Reading substitutions in a minibinder against an archaeal DUF86 protein

The starting design is a 64-residue minibinder with two helices, and the model cannot place it on its target with any certainty. That target is a DUF86 domain-containing protein from Archaea, possibly a single domain of it. All structures and binding effects here are computed, not measured.

Target: MKADRERLAKIIGDIEKYFADLEVLDLRRQDLSEKRNFYAASMLLFSLLNRMIDLGEELVFMKKLSIPDSYKMIFTLLARGKIISQSQATKLIDLVHARNLLAHEYQDFGEEEVWEILQQVVVIKEFVDSAKNIIKSHKE

Starting design: DRLEERRERFREMKRDMLEMMLMVIFSMIKEGMPPEEIAEAMPIFFSAFYNMEEDYFEEMEEEF

Predicted structure:
Amino acid sequence: MKADRERLAKIIGDIEKYFADLEVLDLRRQDLSEKRNFYAASMLLFSLLNRMIDLGEELVFMKKLSIPDSYKMIFTLLARGKIISQSQATKLIDLVHARNLLAHEYQDFGEEEVWEILQQVVVIKEFVDSAKNIIKSHKE
Amino acid sequence: DRLEERRERFREMKRDMLEMMLMVIFSMIKEGMPPEEIAEAMPIFFSAFYNMEEDYFEEMEEEF
């Protein structure tokens, strides 16, 4: 349905916008000692990770895979469906864990935890490329 | 049904966004950040919240 493709395109666009925002900040590890950078990075990462989960959920729905019972199951299902590799799924599931910690344990997050997430999010770019290929193939 | 499970996950994500937003605001207040600087952070959360709400309405349209 055209609505499914439009939702996927919007989600991908938002992910790319959040990566562009992170690129503008051009953060190095020492920049996180500035509280404004720390909070901006935290909010951008949380938004990016949520859109990552949304992209996964839309792909599960479009490919008519099983019904996931958790955010982590989304990426397990995508790997079983050969939409992403097992290696990608493992890294994306680690990012789901990081997203849950940001949502519920943010007051325990320090600069090092935020920095580690910033280093891990590159896998989302690979996931977006996989999603774009799926959308392209679906049209055919 | 699949649509109700998607709605439940959407509601959960929305609640988590509000919770994280509150934690960030409390942290800014605790650090003594001026109100105008705290206000500058709010558009990021409003934009993310609006995008999630728009997705919810699109899902409702697919159901009907």

Each step makes substitutions in the baseline, the best binder so far.

Does the M20I/E37D variant gain or lose affinity for the target? It is predicted to lose affinity. A flexible methionine in the first helix becomes a branched isoleucine, and an acid in the second is shortened. Neither version has a reliable placement, so contacts cannot explain the loss.

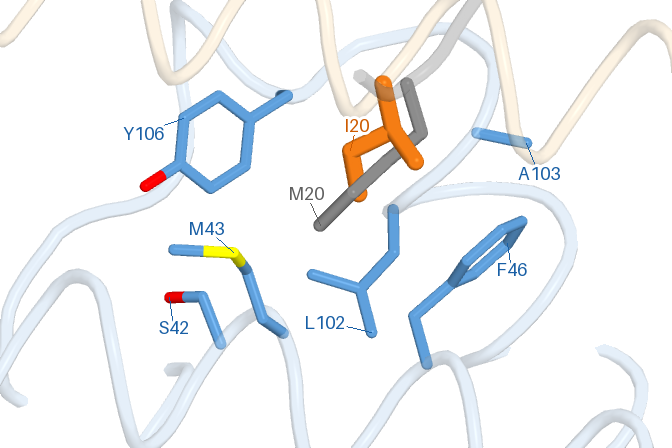
M20I near target Met43, Phe46 and Tyr106, with the old side chain gray, the new one orange and target residues blue. Here and below, any dashes link polar atoms that lie close in one sampled model; the text counts only contacts that most of the models share.

Does M28V/E54Y make a better or a worse binder? A worse one, by prediction. The first helix gains a valine, generally a poor helix former, and the second trades an acid for an aromatic ring. The docking remains too uncertain to give a cause.

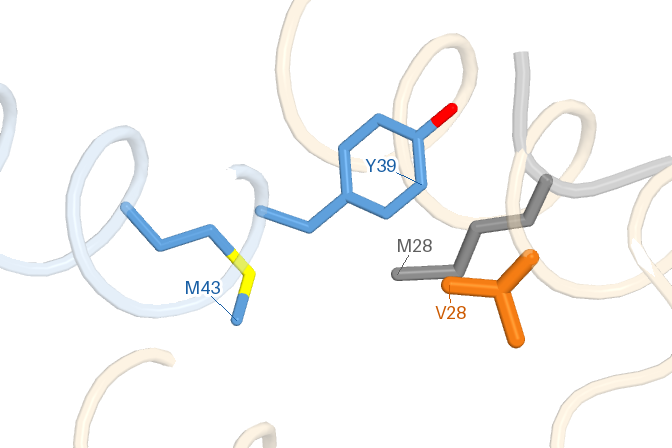
M28V with target Tyr39 and Met43.

Would E54D/D55E hurt binding? No, it is predicted to be essentially neutral. Two neighboring acids in the second helix swap lengths, preserving the charge. No dependable interface emerges, and the starting design stays the baseline.

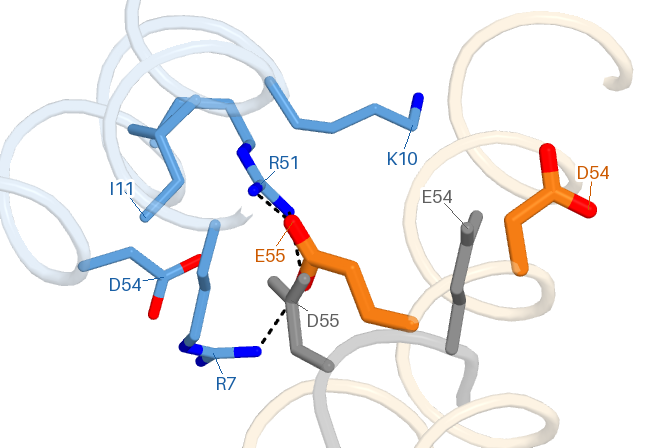
E54D/D55E with target Arg7, Lys10 and Arg51.

Where does E19S land relative to the baseline? On par in predicted binding. A small serine replaces an acid in the first helix, leaving the binder's position unresolved.

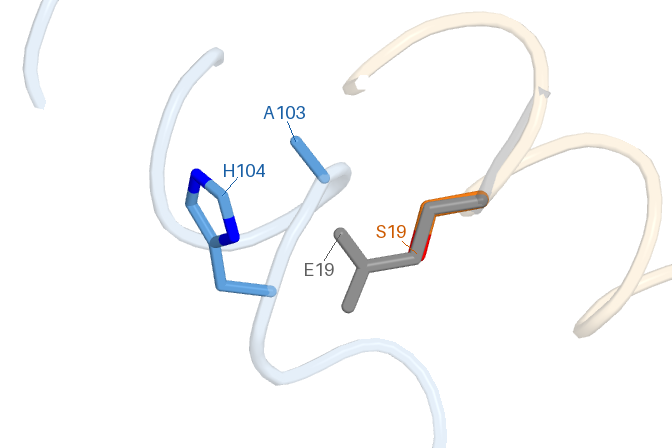
E19S with target Ala103 and His104.

Does M17E gain or lose affinity? Neither; computed affinity is about unchanged. Charge replaces a hydrophobic side chain in the first helix, but a tie between two poorly placed designs says little about what this position needs.

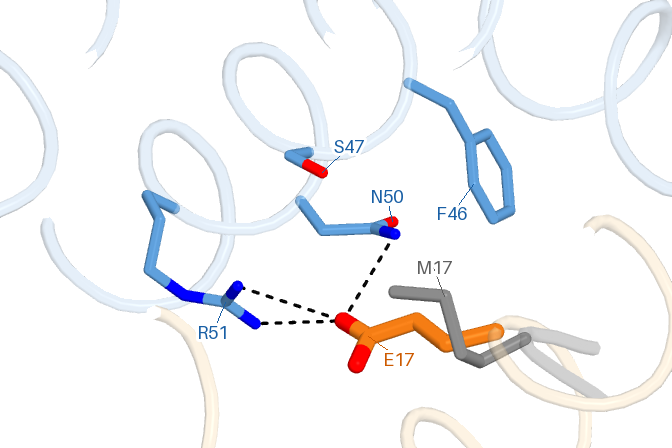
M17E with target Phe46, Ser47 and Asn50.

Is M13K/S27Q/E54V a better or a worse binder? It is predicted to stay comparable. The first helix gains a positive charge and a longer polar side chain, while the second loses an acid. There are still no trustworthy contacts to interpret.

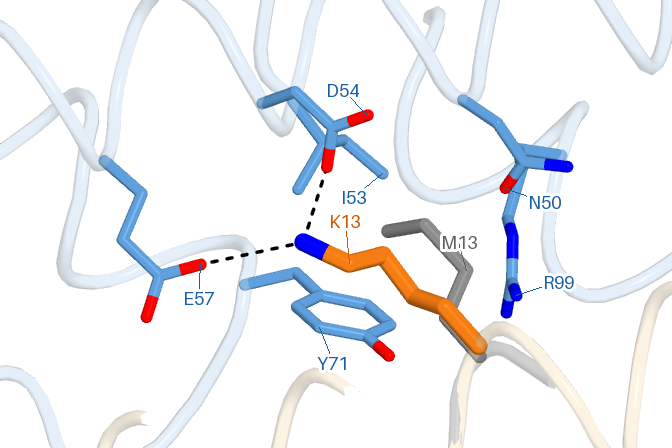
M13K with target Asn50, Ile53 and Tyr71.

Does M20L harm binding? No, the modelled effect is roughly neutral. Leucine keeps this first-helix position hydrophobic and suits helices well, but does not settle how the binder sits.

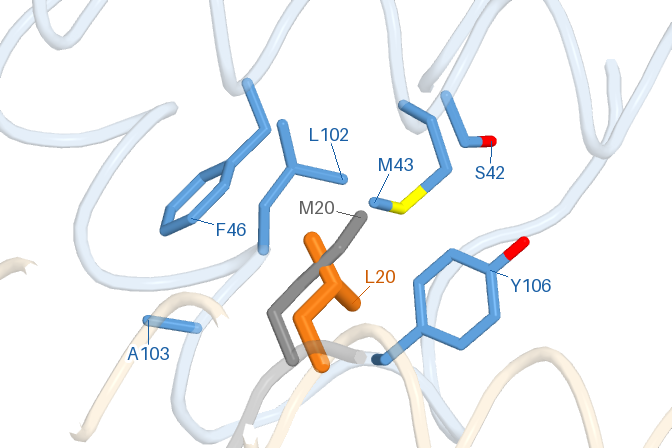
M20L with target Met43, Phe46 and Leu102.

Where does E12K/M23F stand against the baseline? About level in the prediction. Contacts now appear along the first helix: binder Phe23 rests against target Tyr106, while binder Lys12 sits near the like-charged target Arg99. Aromatic packing and repulsion may offset each other. The starting design remains the baseline.

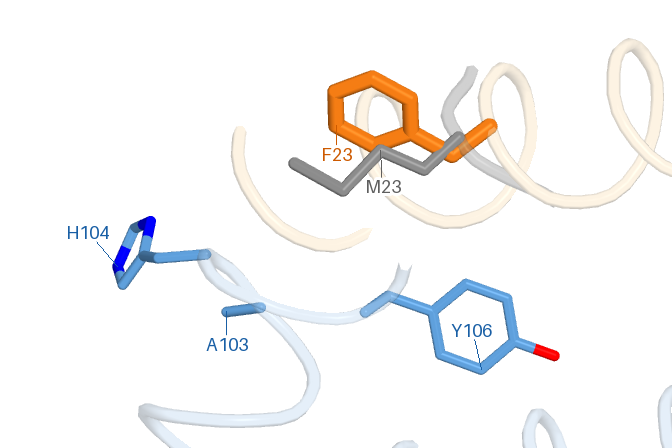
M23F with target His104 and Tyr106.

Does A48L/E59N gain or lose affinity? It gains predicted affinity and becomes the baseline. The previously unplaced binder now has a defined position, with its Leu48 against target Tyr18 and Met43 and its Asn59 against target Arg7. Leucine plausibly fills a hydrophobic patch that alanine is too small to cover, though the two second-helix substitutions are not tested separately.

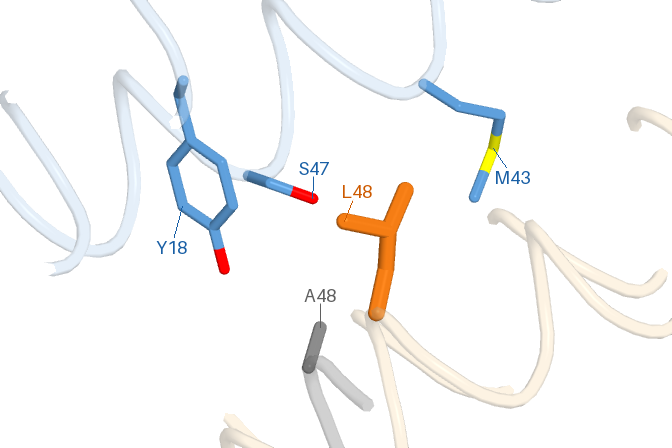
A48L with target Tyr18, Met43 and Ser47.

Does M21A/F45N yield a better or a worse binder? A worse one, according to the model. In the baseline, binder Met21 grazes target Met43 from the first helix, and binder Phe45 presses on it from the second. With alanine and asparagine, the placement becomes unreliable, probably because hydrophobic cover over that methionine is removed.

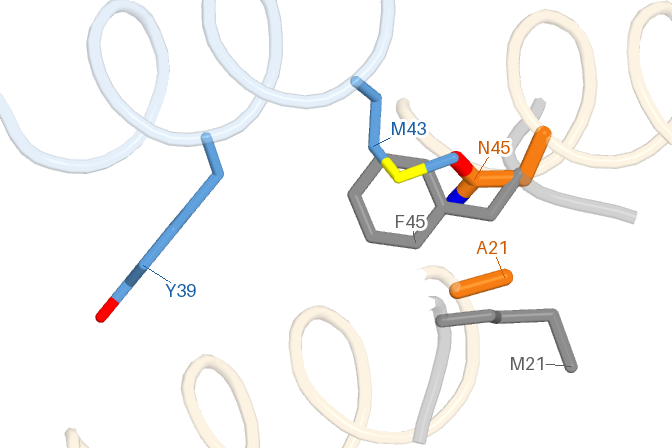
M21A/F45N with target Tyr39 and Met43.

Would E5K/R6I/E12Q hurt binding? Yes, predicted binding suffers. In the first helix, binder Glu5 lies against target Ile67, Arg6 pairs with target Glu58 and leans on Phe61, and Glu12 brushes target Tyr71. The variant no longer docks convincingly. Losing the arginine's salt bridge is a plausible cause, but all three changes could contribute.

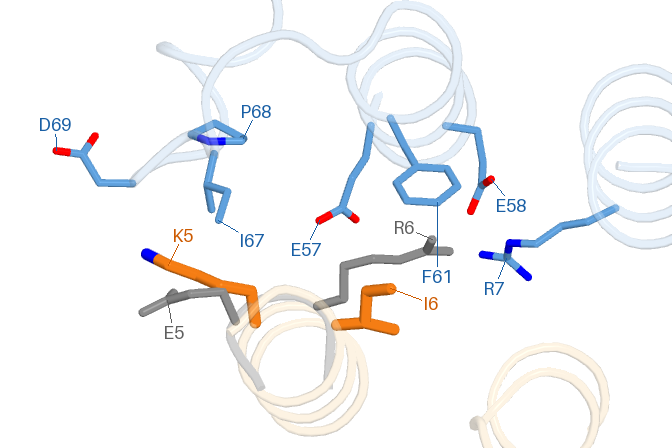
E5K/R6I with target Glu58, Phe61 and Ile67.

Where does F10Y/M21F/M28Y land relative to the baseline? Below it in predicted binding. The original first-helix side chains meet target Arg7, Met43 and Tyr39 respectively, the middle one only lightly. All three replacements are bulkier, and the defined placement disappears. Crowding is possible, though the contacts do not establish it.

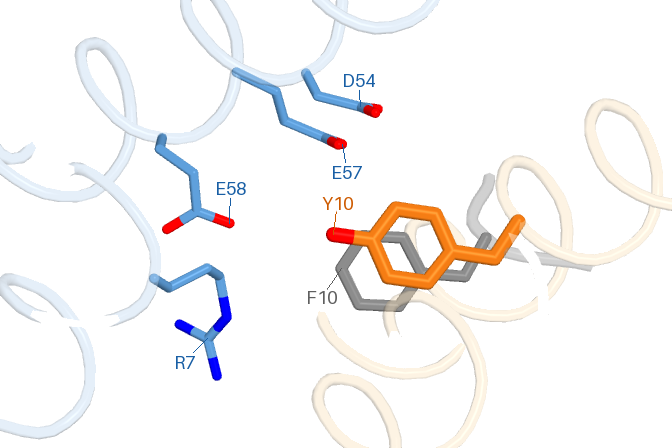
F10Y with target Arg7, Glu57 and Glu58.

Does E5Y/E37D/M52Q gain or lose affinity? It is predicted to gain, and all three substitutions carry forward. Where binder Glu5 met only target Ile67, Tyr5 spreads across Glu57, Phe61, Ile67 and Pro68 and hydrogen-bonds to Glu57. A ring seems well suited to this largely nonpolar surface.

In the second helix, binder Gln52 keeps methionine's contact with target Arg51 and adds hydrogen bonds to Tyr18 and the Ser47 backbone. Binder Asp37 gives up glutamate's salt bridge to target Arg36, so the gain more likely comes from the other two.

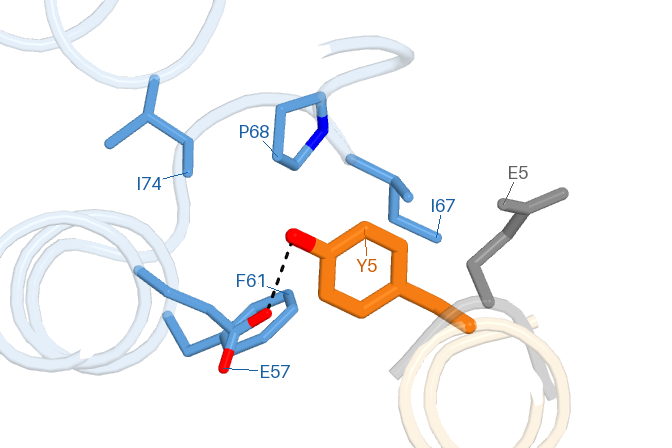
E5Y with target Glu57, Phe61, Ile67 and Pro68.

Is E12Q/Q52S a better or a worse binder? The prediction says worse. Binder position 12 just skims target Tyr71 either way. Binder Ser52, however, loses both of glutamine's hydrogen bonds and hardly reaches target Arg51. Nearby, binder Asn51 loses its bonds to target Lys10 and Asp14. Serine is probably too short for this polar region.

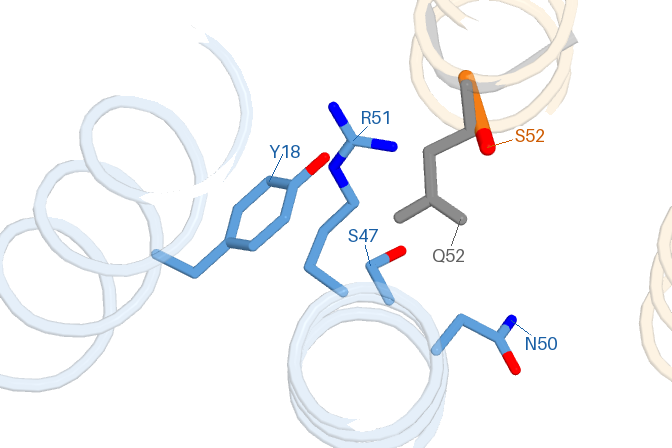
Q52S with target Tyr18, Ser47 and Arg51.

Does E62R hurt binding? No, it is predicted to help, and the variant becomes the baseline. In the binder's tail, Glu62 has no lasting contact, and Arg62 only grazes target Ala3, too little to explain the gain. Elsewhere, binder Glu12 gains a hydrogen bond to target Tyr71 and binder Asp55 meets target Lys10, so the benefit may be indirect.

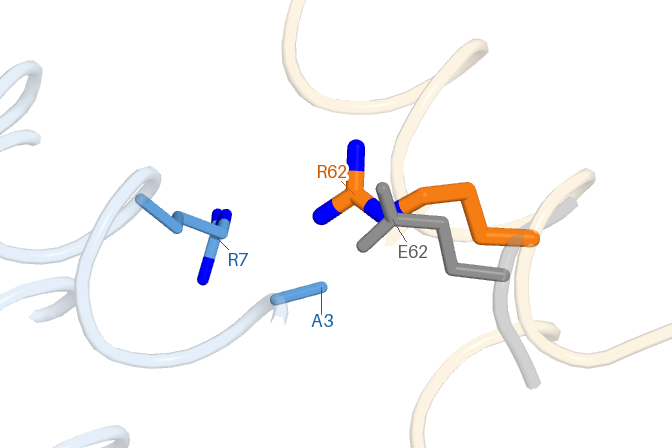
E62R with target Ala3 and Arg7.

Where does A41V/E53L land relative to the baseline? Above it in predicted binding, so both are kept. Neither original second-helix residue touches the target consistently. Binder Val41 now reaches target Arg36, which also gains packing from binder Asp37 and a salt bridge from Glu40. Valine may help by covering arginine's nonpolar stem. Binder Leu53 still has no steady contact, leaving its role unclear.

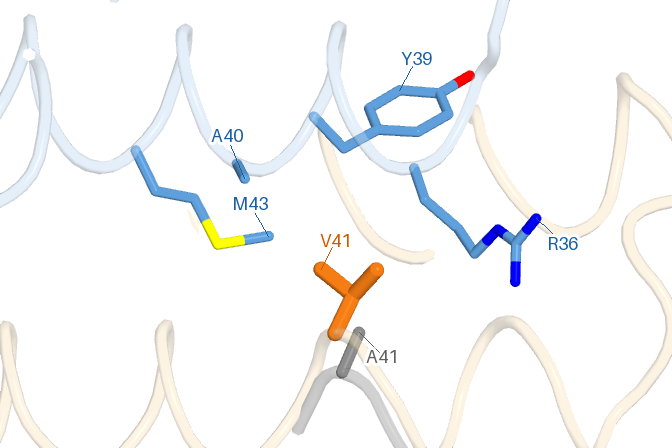
A41V with target Arg36, Tyr39 and Ala40.

Does R9Y/Q52R gain or lose affinity? It makes a large predicted gain and becomes the baseline. In the first helix, binder Arg9 forms salt bridges with target Asp54 and Glu57. Tyr9 gives these up but keeps the packing on Glu57 and Tyr71, adds Ile53, and hydrogen-bonds to the side chain and backbone of Asp54.

Binder Arg52 trades glutamine's hydrogen bonds for a salt bridge to target Asp54, despite the nearby positive Arg7 and Arg51. Binder Met13 and Met17 also gain packing. The pair may divide the work, with the ring covering nonpolar surface while the new arginine takes over pairing with the acid.

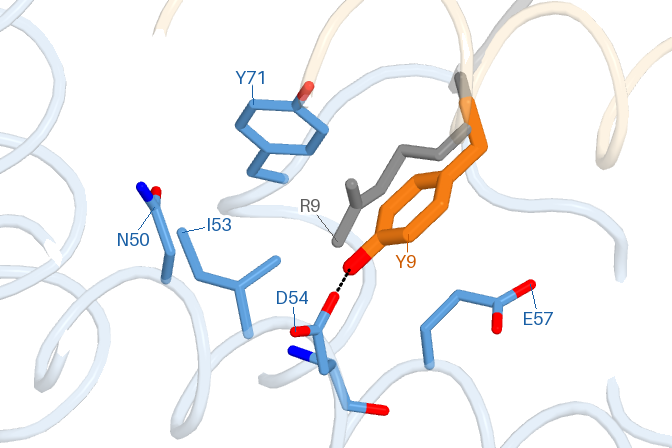
R9Y with target Ile53, Asp54, Glu57 and Tyr71.

Does Y9R/V24S/N51H make a better or a worse binder? A far worse one, by prediction. Binder Arg9 recovers its salt bridges but loses target Ile53. Binder Ser24 keeps only target Tyr39, where valine also covers Met43 and Tyr106. Binder His51 holds target Asp14 but drops asparagine's hydrogen bonds to Lys10 and Tyr18. Three patches lose contacts together, so no single substitution can be blamed.

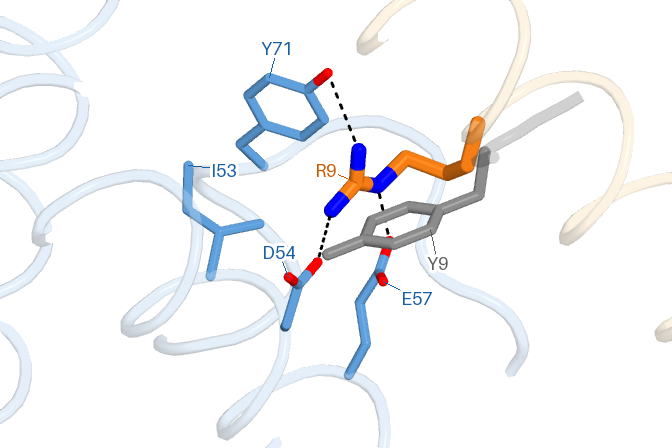
Y9R with target Ile53, Asp54, Glu57 and Tyr71.

The best design is therefore the baseline reached with R9Y/Q52R. It carries E5Y/R9Y/E37D/A41V/A48L/M52R/E53L/E59N/E62R, has a confidently modelled interface, and is predicted to bind far better than the start.

Final design: DRLEYRREYFREMKRDMLEMMLMVIFSMIKEGMPPEDIAEVMPIFFSLFYNRLEDYFENMEREF

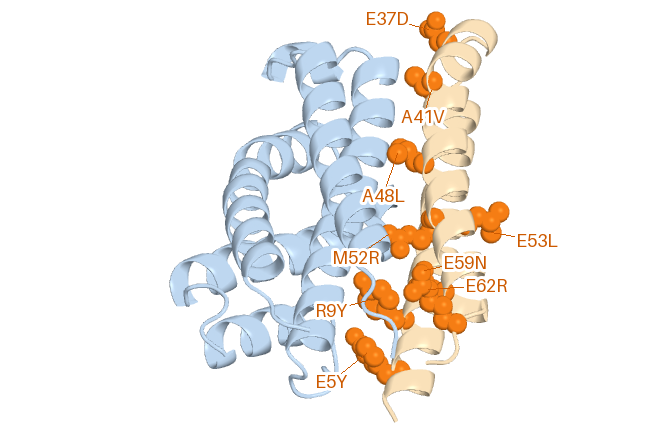
The final complex, with the target pale blue, the binder pale orange and side chains that differ from the start as orange spheres.

For this target, the predictions favor a hydrophobic center around its Tyr39, Met43, Phe46 and Tyr106, covered by binder Met20, Met21, Val24, Met28, Phe45 and Leu48. They also favor tyrosines at binder positions 5 and 9, the first over target Ile67 and Pro68 and the second over Ile53 and Tyr71.

Around that packing, the favored designs match polar partners. Binder Asn51 bonds to target Lys10, Asp14 and Tyr18. Binder Arg6 pairs with target Glu57 and Glu58, Arg52 with Asp54, and Arg62 with Asp4. Binder acids at 37 and 40, alongside Val41, meet target Arg36, while binder Asp55 meets target Arg7, Lys10 and Arg51.

The predictions discourage small or polar replacements around target Met43, enlarging binder positions 10, 21 and 28 together, removing binder Arg6, and serine at binder position 52. These warnings all come from combined substitutions, so each is firmer for the combination than for any one residue.